Scientist: The target is a bacterial deazaflavin-dependent oxidoreductase of the nitroreductase family: MTDFNAQVIEEFRANNGKVEMFGDNPVIILHTIGAKSGLVREIPLVTLKDGDDRYIFASKGGATTNPDWYHNLKANPEIDIEEPGEKYRARLVELPADEAAARIQEQATFMPQFAEYVETAAPRVIPAFKVERI

The starting design is a 92-residue minibinder: GREEIIRALRESGDFLERAYREIRRRGVRNPYLLAALERIIRQAREAAREGLPLRVLESVAESSRFFVAAARVVLRALERGASPDEFFDAAL

How does it sit?

Colleague: The structures and binding outcomes are all computed estimates, with nothing measured. Binder helix 3 supplies much of the interface: Phe66 lies against target Met21, Phe22, Met111 and Gln113, while Val73 and Val74 cover target Phe4. From helix 2, Arg39 and Gln43 reach target Glu116. The binder's tail runs past target Phe4, Ser59 and Asp68.

Scientist: What does S59F+A91Y+L92Y do, in helix 3 and the tail?

Colleague: It brings a large predicted loss. Binder Ser59 originally grazes target Pro112, Ala91 touches target Phe4, and the Leu92 backbone hydrogen-bonds to target Ser59. The variant cannot be placed reliably. Three aromatic rings may crowd the interface, but none can be blamed individually.

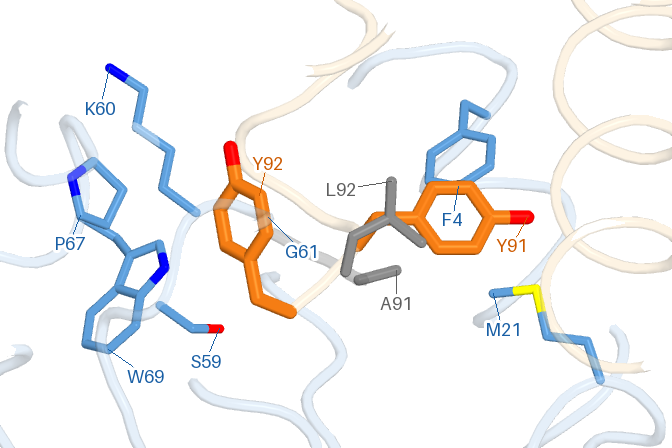
L92Y and A91Y, with old side chains gray and new ones orange, beside target residues in blue, including Phe4, Ser59 and Lys60. Dashes in these pictures mark polar contacts in a single prediction; some don't hold up in repeat predictions, and the text doesn't count them.

Scientist: And A91D alone, in the tail?

Colleague: Predicted binding is improved, and this becomes the parent sequence for subsequent variants. Where alanine touches target Phe4, aspartate meets target Leu45 and hydrogen-bonds to the target's Lys60 backbone, suggesting the site suits a hydrogen-bond acceptor. Binder Arg80 and Asp89 also gain salt bridges to target Asp3 and Lys60, respectively.

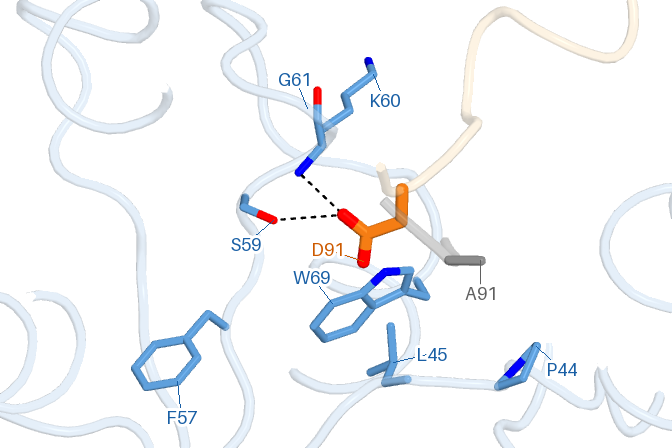
A91D beside target Leu45, Lys60 and Trp69.

Scientist: What about V73I+R80G, both in helix 3?

Colleague: Predicted binding is sharply reduced, with no dependable bound arrangement. In the parent, Val73 contacts target Phe4 and Gln7, and Arg80 pairs with target Asp3. Glycine cannot make that salt bridge and may loosen the helix, though this variant does not separate the substitutions.

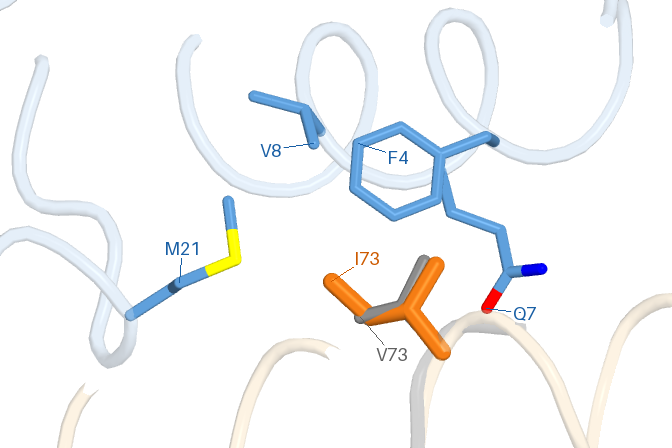
V73I among target Phe4, Gln7, Val8 and Met21.

Scientist: How does A69L fare, on the same helix?

Colleague: It is a poorer predicted binder. Leucine keeps alanine's contact with target Met21 and adds target Glu20, but the salt bridges from binder Arg80 and Asp89 disappear. Those distant losses may outweigh the extra packing.

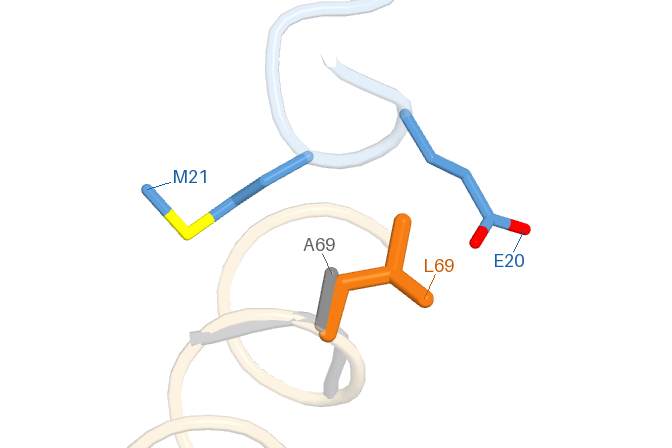
A69L beside target Glu20 and Met21.

Scientist: And S63L, earlier in that helix?

Colleague: The predicted loss is large. Binder Ser63 only brushes target Pro112 and Gln113, yet leucine leaves no trustworthy model of the complex. Perhaps a small polar group fits here where a bulky nonpolar one cannot.

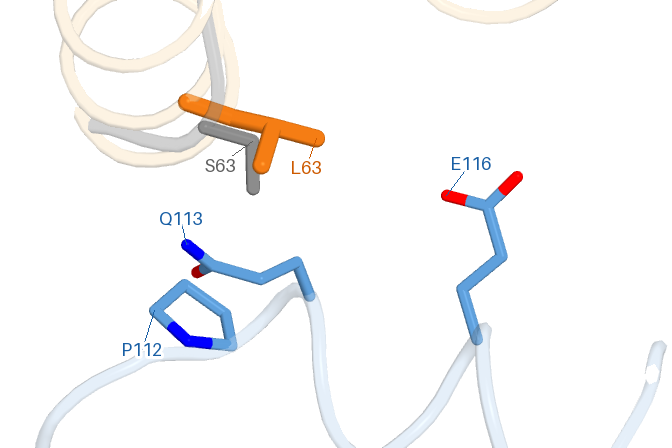
S63L near target Pro112, Gln113 and Glu116.

Scientist: What comes of Y32D+A77S, in helices 2 and 3?

Colleague: A predicted gain, and both join the parent sequence. Binder Asp32 keeps tyrosine's contact with target Ala63, trading a hydrogen bond to target Thr64 for a salt bridge to target Lys60. Ser77 retains alanine's packing against target Asp3 and adds hydrogen bonds to target Asp3 and Gln7. Either polar match could contribute, although binder Arg39 and Asp89 lose their salt bridges.

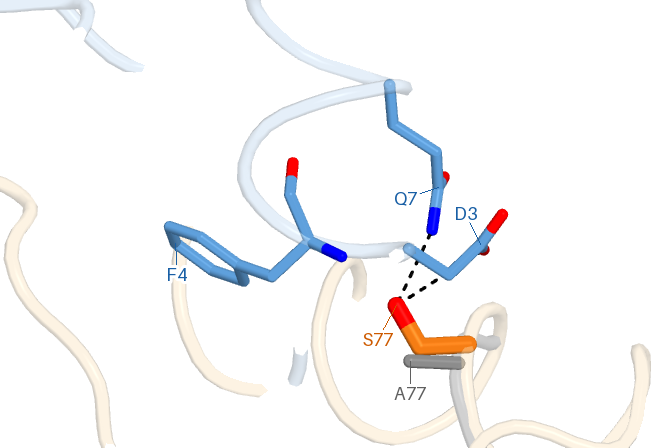
A77S beside target Asp3, Phe4 and Gln7.

Scientist: What about V73H+L92D, in helix 3 and at the tail's tip?

Colleague: This is a much poorer predicted binder, and its placement is uncertain. The parent's Val73 rests against target Phe4 and Gln7, while Leu92 uses its backbone to hydrogen-bond with target Gly61 and Tyr117. Both substitutions replace nonpolar side chains with polar ones, which may be costly to bury.

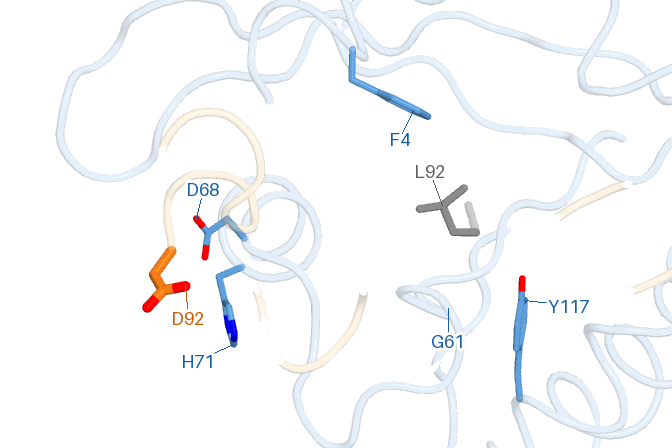
L92D, overlaid on the parent's pose, near target Phe4, Gly61, Asp68 and Tyr117.

Scientist: And S83Y+E86Q, around the start of helix 4?

Colleague: Predicted binding is reduced. Binder position 83 has no lasting target contact with either side chain, and position 86 only skims target Thr2 before and after. Binder Ala70 even gains contact with target Phe4, so the contacts do not explain the loss.

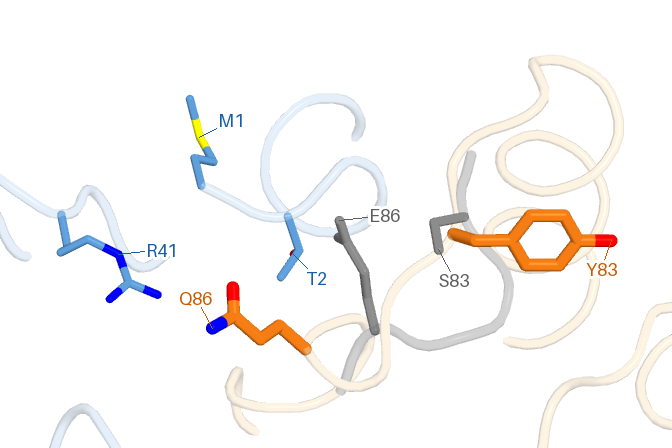
E86Q and S83Y with target Met1, Thr2 and Arg41.

Scientist: What does A90L do in the tail?

Colleague: It gives a large predicted gain and is carried forward. Both side chains touch target Phe4, but leucine probably covers more of the aromatic ring. Binder Glu86 also gains packing with target Asp3 and a hydrogen bond to the target's Phe4 backbone, while Arg39 recovers its salt bridge with target Glu116.

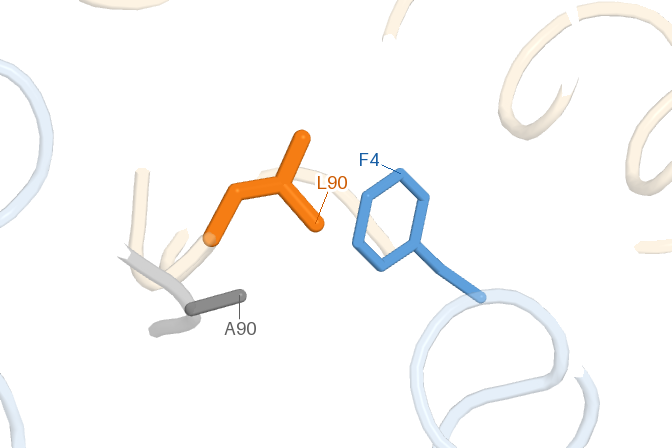
A90L beside target Phe4, with the old binder overlaid on the new pose.

Scientist: How about R76Q+L92M, in helix 3 and the tail?

Colleague: Predicted binding is greatly reduced. Binder Gln76 replaces arginine's packing against target Gln7 with a hydrogen bond. Met92 keeps leucine's contact with target Phe4 and adds Phe22, but loses the backbone hydrogen bond to target Tyr117. Binder Val73 and Ser77 lose hydrogen bonds too, so the cost may be spread across the interface.

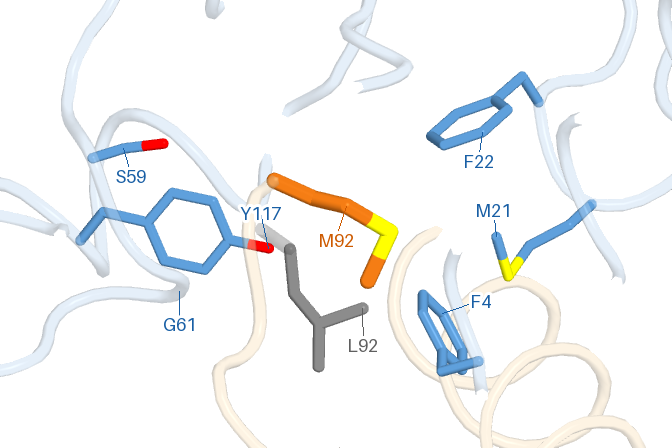
L92M among target Phe4, Phe22, Gly61 and Tyr117.

Scientist: And E62K+A69F+F88D, across helices 3 and 4?

Colleague: That is a better predicted binder, and all three enter the parent sequence. Binder Lys62 touches target Pro112 just as glutamate does, and position 88 stays at the fringe of target Lys60. Phe69 extends alanine's contact with target Met21 to Glu20, while binder Asp91 shifts from target Leu45 to Lys60. The ring may help, but leucine reaches the same residues with a predicted loss, and no substitution here is isolated.

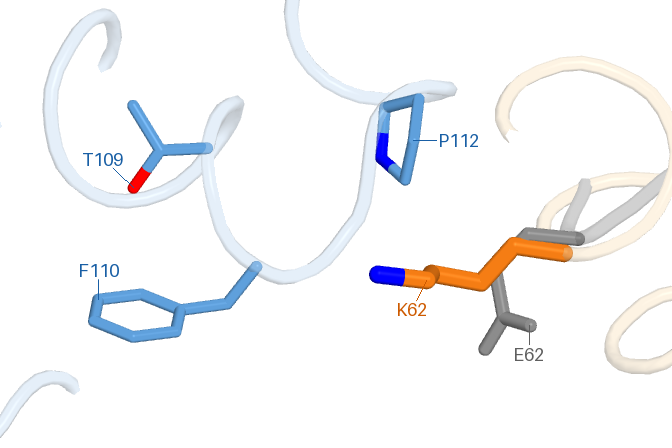
E62K near target Thr109, Phe110 and Pro112.

Scientist: What happens with R76S, in helix 3?

Colleague: Predicted binding is essentially unchanged, so arginine stays. Serine swaps packing against target Gln7 for a hydrogen bond. Binder Val73 loses its backbone bond to that glutamine, but Arg80 now leans on target Asp3 and Gln7, possibly compensating.

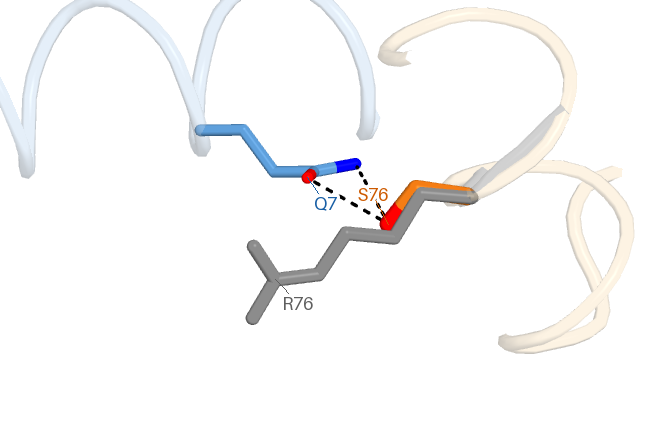
R76S beside target Gln7.

Scientist: And V73I+L90I, in helix 3 and the tail?

Colleague: Predicted binding holds about level, and neither is kept. Both positions still touch target Phe4, and Ile73 adds target Met21, so similar aliphatic side chains seem acceptable. That points toward glycine as the trouble in V73I+R80G, although the parent differs.

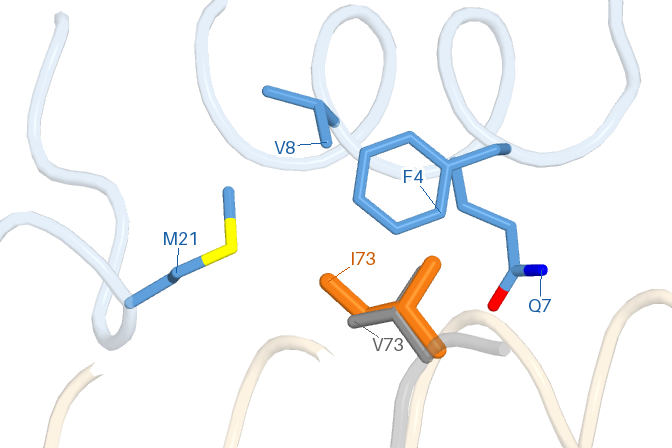
V73I with target Phe4, Gln7, Val8 and Met21.

Scientist: What about A82M, in the loop after helix 3?

Colleague: It produces a predicted loss. Alanine scarcely reaches target Asp3, whereas methionine lies against target Thr2 and Asp3. Binder Glu86 loses its contacts with those same residues, suggesting that methionine displaces a useful neighbour.

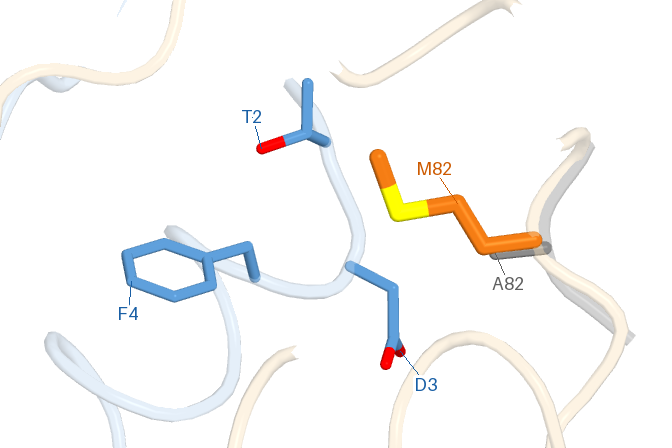
A82M beside target Thr2, Asp3 and Phe4.

Scientist: How does K62R compare, in helix 3?

Colleague: Predicted binding is much the same, and lysine remains. Arginine preserves the contact with target Pro112 and adds a hydrogen bond to the target's Thr109 backbone. That bond may do little more than replace one with water.

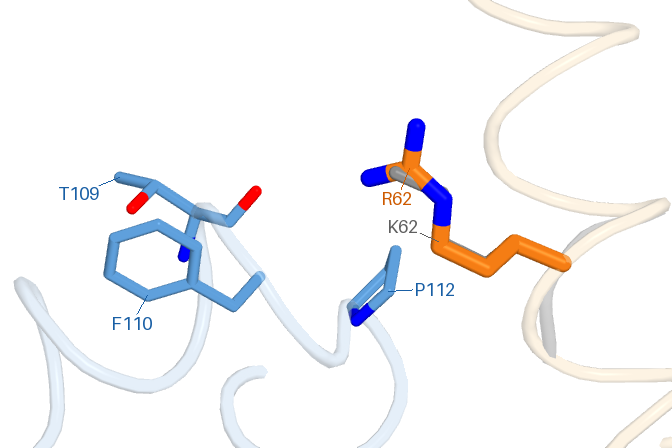
K62R near target Thr109, Phe110 and Pro112.

Scientist: What if F69A+D91A restores both starting alanines?

Colleague: Predicted binding is reduced. Binder Ala69 still touches target Met21 but no longer reaches Glu20. Ala91 stays against target Lys60, without aspartate's hydrogen bonds to that residue's backbone and to target Trp69. This fits the earlier predicted benefit of Asp91, though either reversal could contribute.

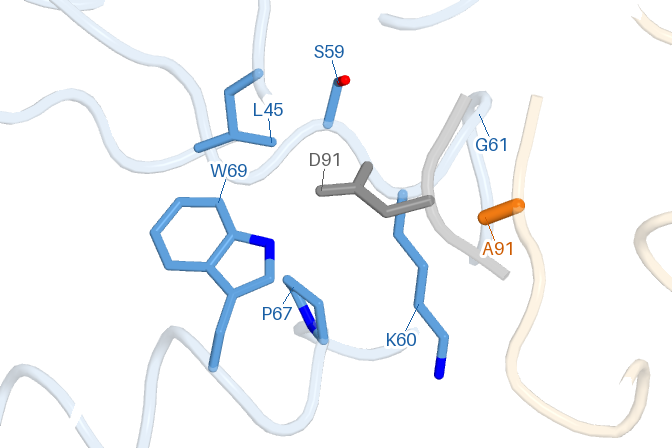
D91A among target Leu45, Lys60 and Trp69.

Scientist: And K62F+R76Y, both in helix 3?

Colleague: Together they cause a large predicted loss. Binder Phe62 adds target Met111 to lysine's contact with Pro112, and Tyr76 lies against target Gln7 as arginine does. However, hydrogen bonds vanish between binder Val73 and target Gln7, and between binder Ser77 and the target's Phe4 backbone. One or both rigid rings may disturb how the helix sits.

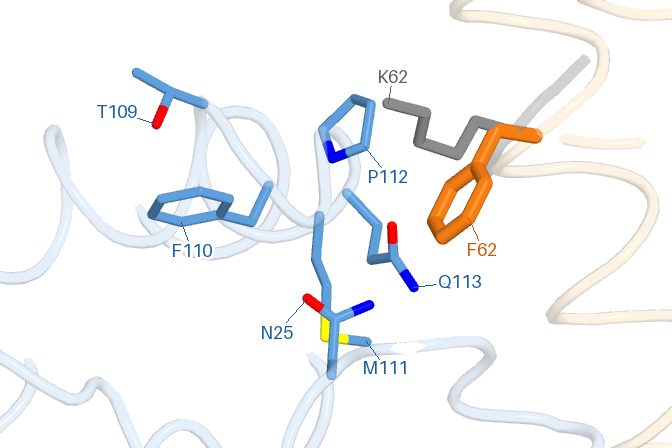
K62F near target Met111, Pro112 and Gln113.

Scientist: What does R80E do, at the end of helix 3?

Colleague: It makes a poorer predicted binder. Arginine's salt bridge with target Asp3 is gone, and glutamate merely grazes target Gln7. The target's aspartate probably favors a positive partner here.

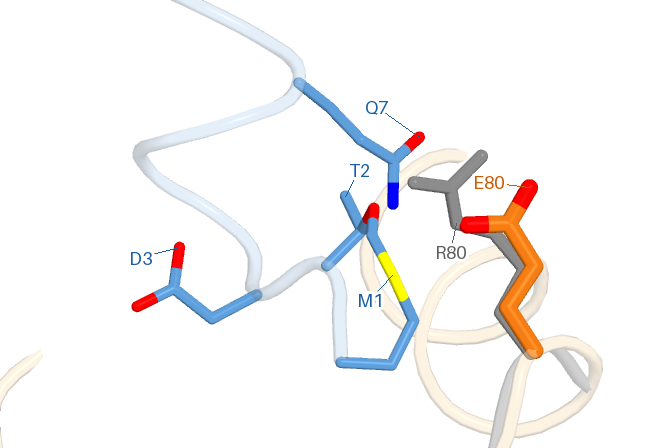
R80E near target Thr2, Asp3 and Gln7.

Scientist: And D88T, in helix 4?

Colleague: Predicted binding is about unchanged, so the parent sequence stands. Either side chain makes only glancing contact with target Lys60. Binder Glu86 and Asp91 each lose a hydrogen bond to the target's backbone, and Asp91 regains target Leu45, but the charge at position 88 appears dispensable.

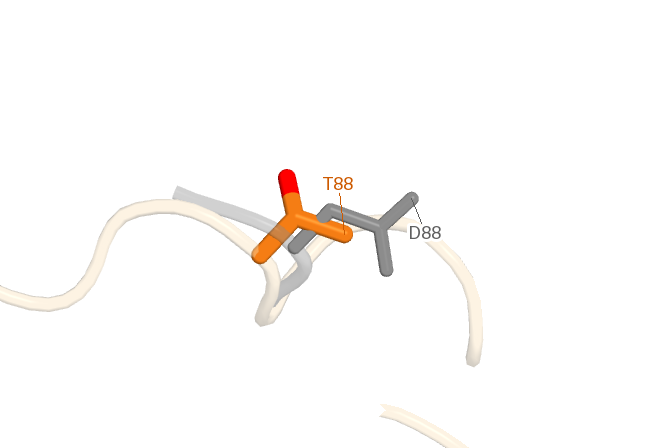
D88T, with no target residue near enough to draw.

Scientist: Which design is best overall?

Colleague: The one carrying Y32D+E62K+A69F+A77S+F88D+A90L+A91D, a far better predicted binder than the start, with a confidently modelled interface: GREEIIRALRESGDFLERAYREIRRRGVRNPDLLAALERIIRQAREAAREGLPLRVLESVAKSSRFFVFAARVVLRSLERGASPDEFDDLDL

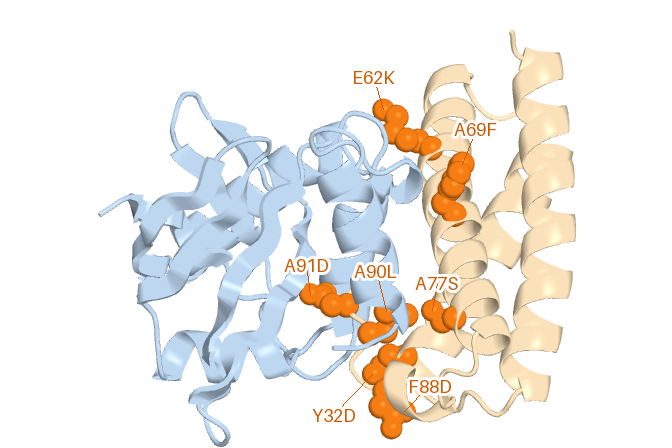
The whole final complex, with the target pale blue, the binder pale orange and side chains that differ from the start as orange spheres.

Scientist: What does this target want from a binder?

Colleague: The predictions favor nonpolar cover for target Phe4, supplied by binder Val73, Val74, Leu90 and Leu92. The clearest single gain is leucine over alanine at 90, and isoleucines at 73 and 90 are tolerated together. Binder Phe66, never varied, sits against target Met21, Phe22 and Met111, with the binder's Phe69 also covering that Met21.

Around this packing, they favor matched polar groups: aspartate at binder 91 for the target's Lys60 backbone and Trp69, and arginine at 80 for target Asp3. Serine at 77 suits target Asp3 and Gln7, although its predicted gain comes jointly with binder Asp32. Serine at 63 hydrogen-bonds to target Gln113, while binder Arg39 and Gln43 hold target Glu116.

The predictions disfavor leucine at binder 63 or 69, glutamate at 80 and methionine at 82. Combinations that put aromatic rings at 59, 91 and 92 or at 62 and 76 fare badly, as does every combination that replaces Leu92. Extra packing tends not to improve predicted binding when it costs the polar contacts around target Asp3, Phe4 and Gln7.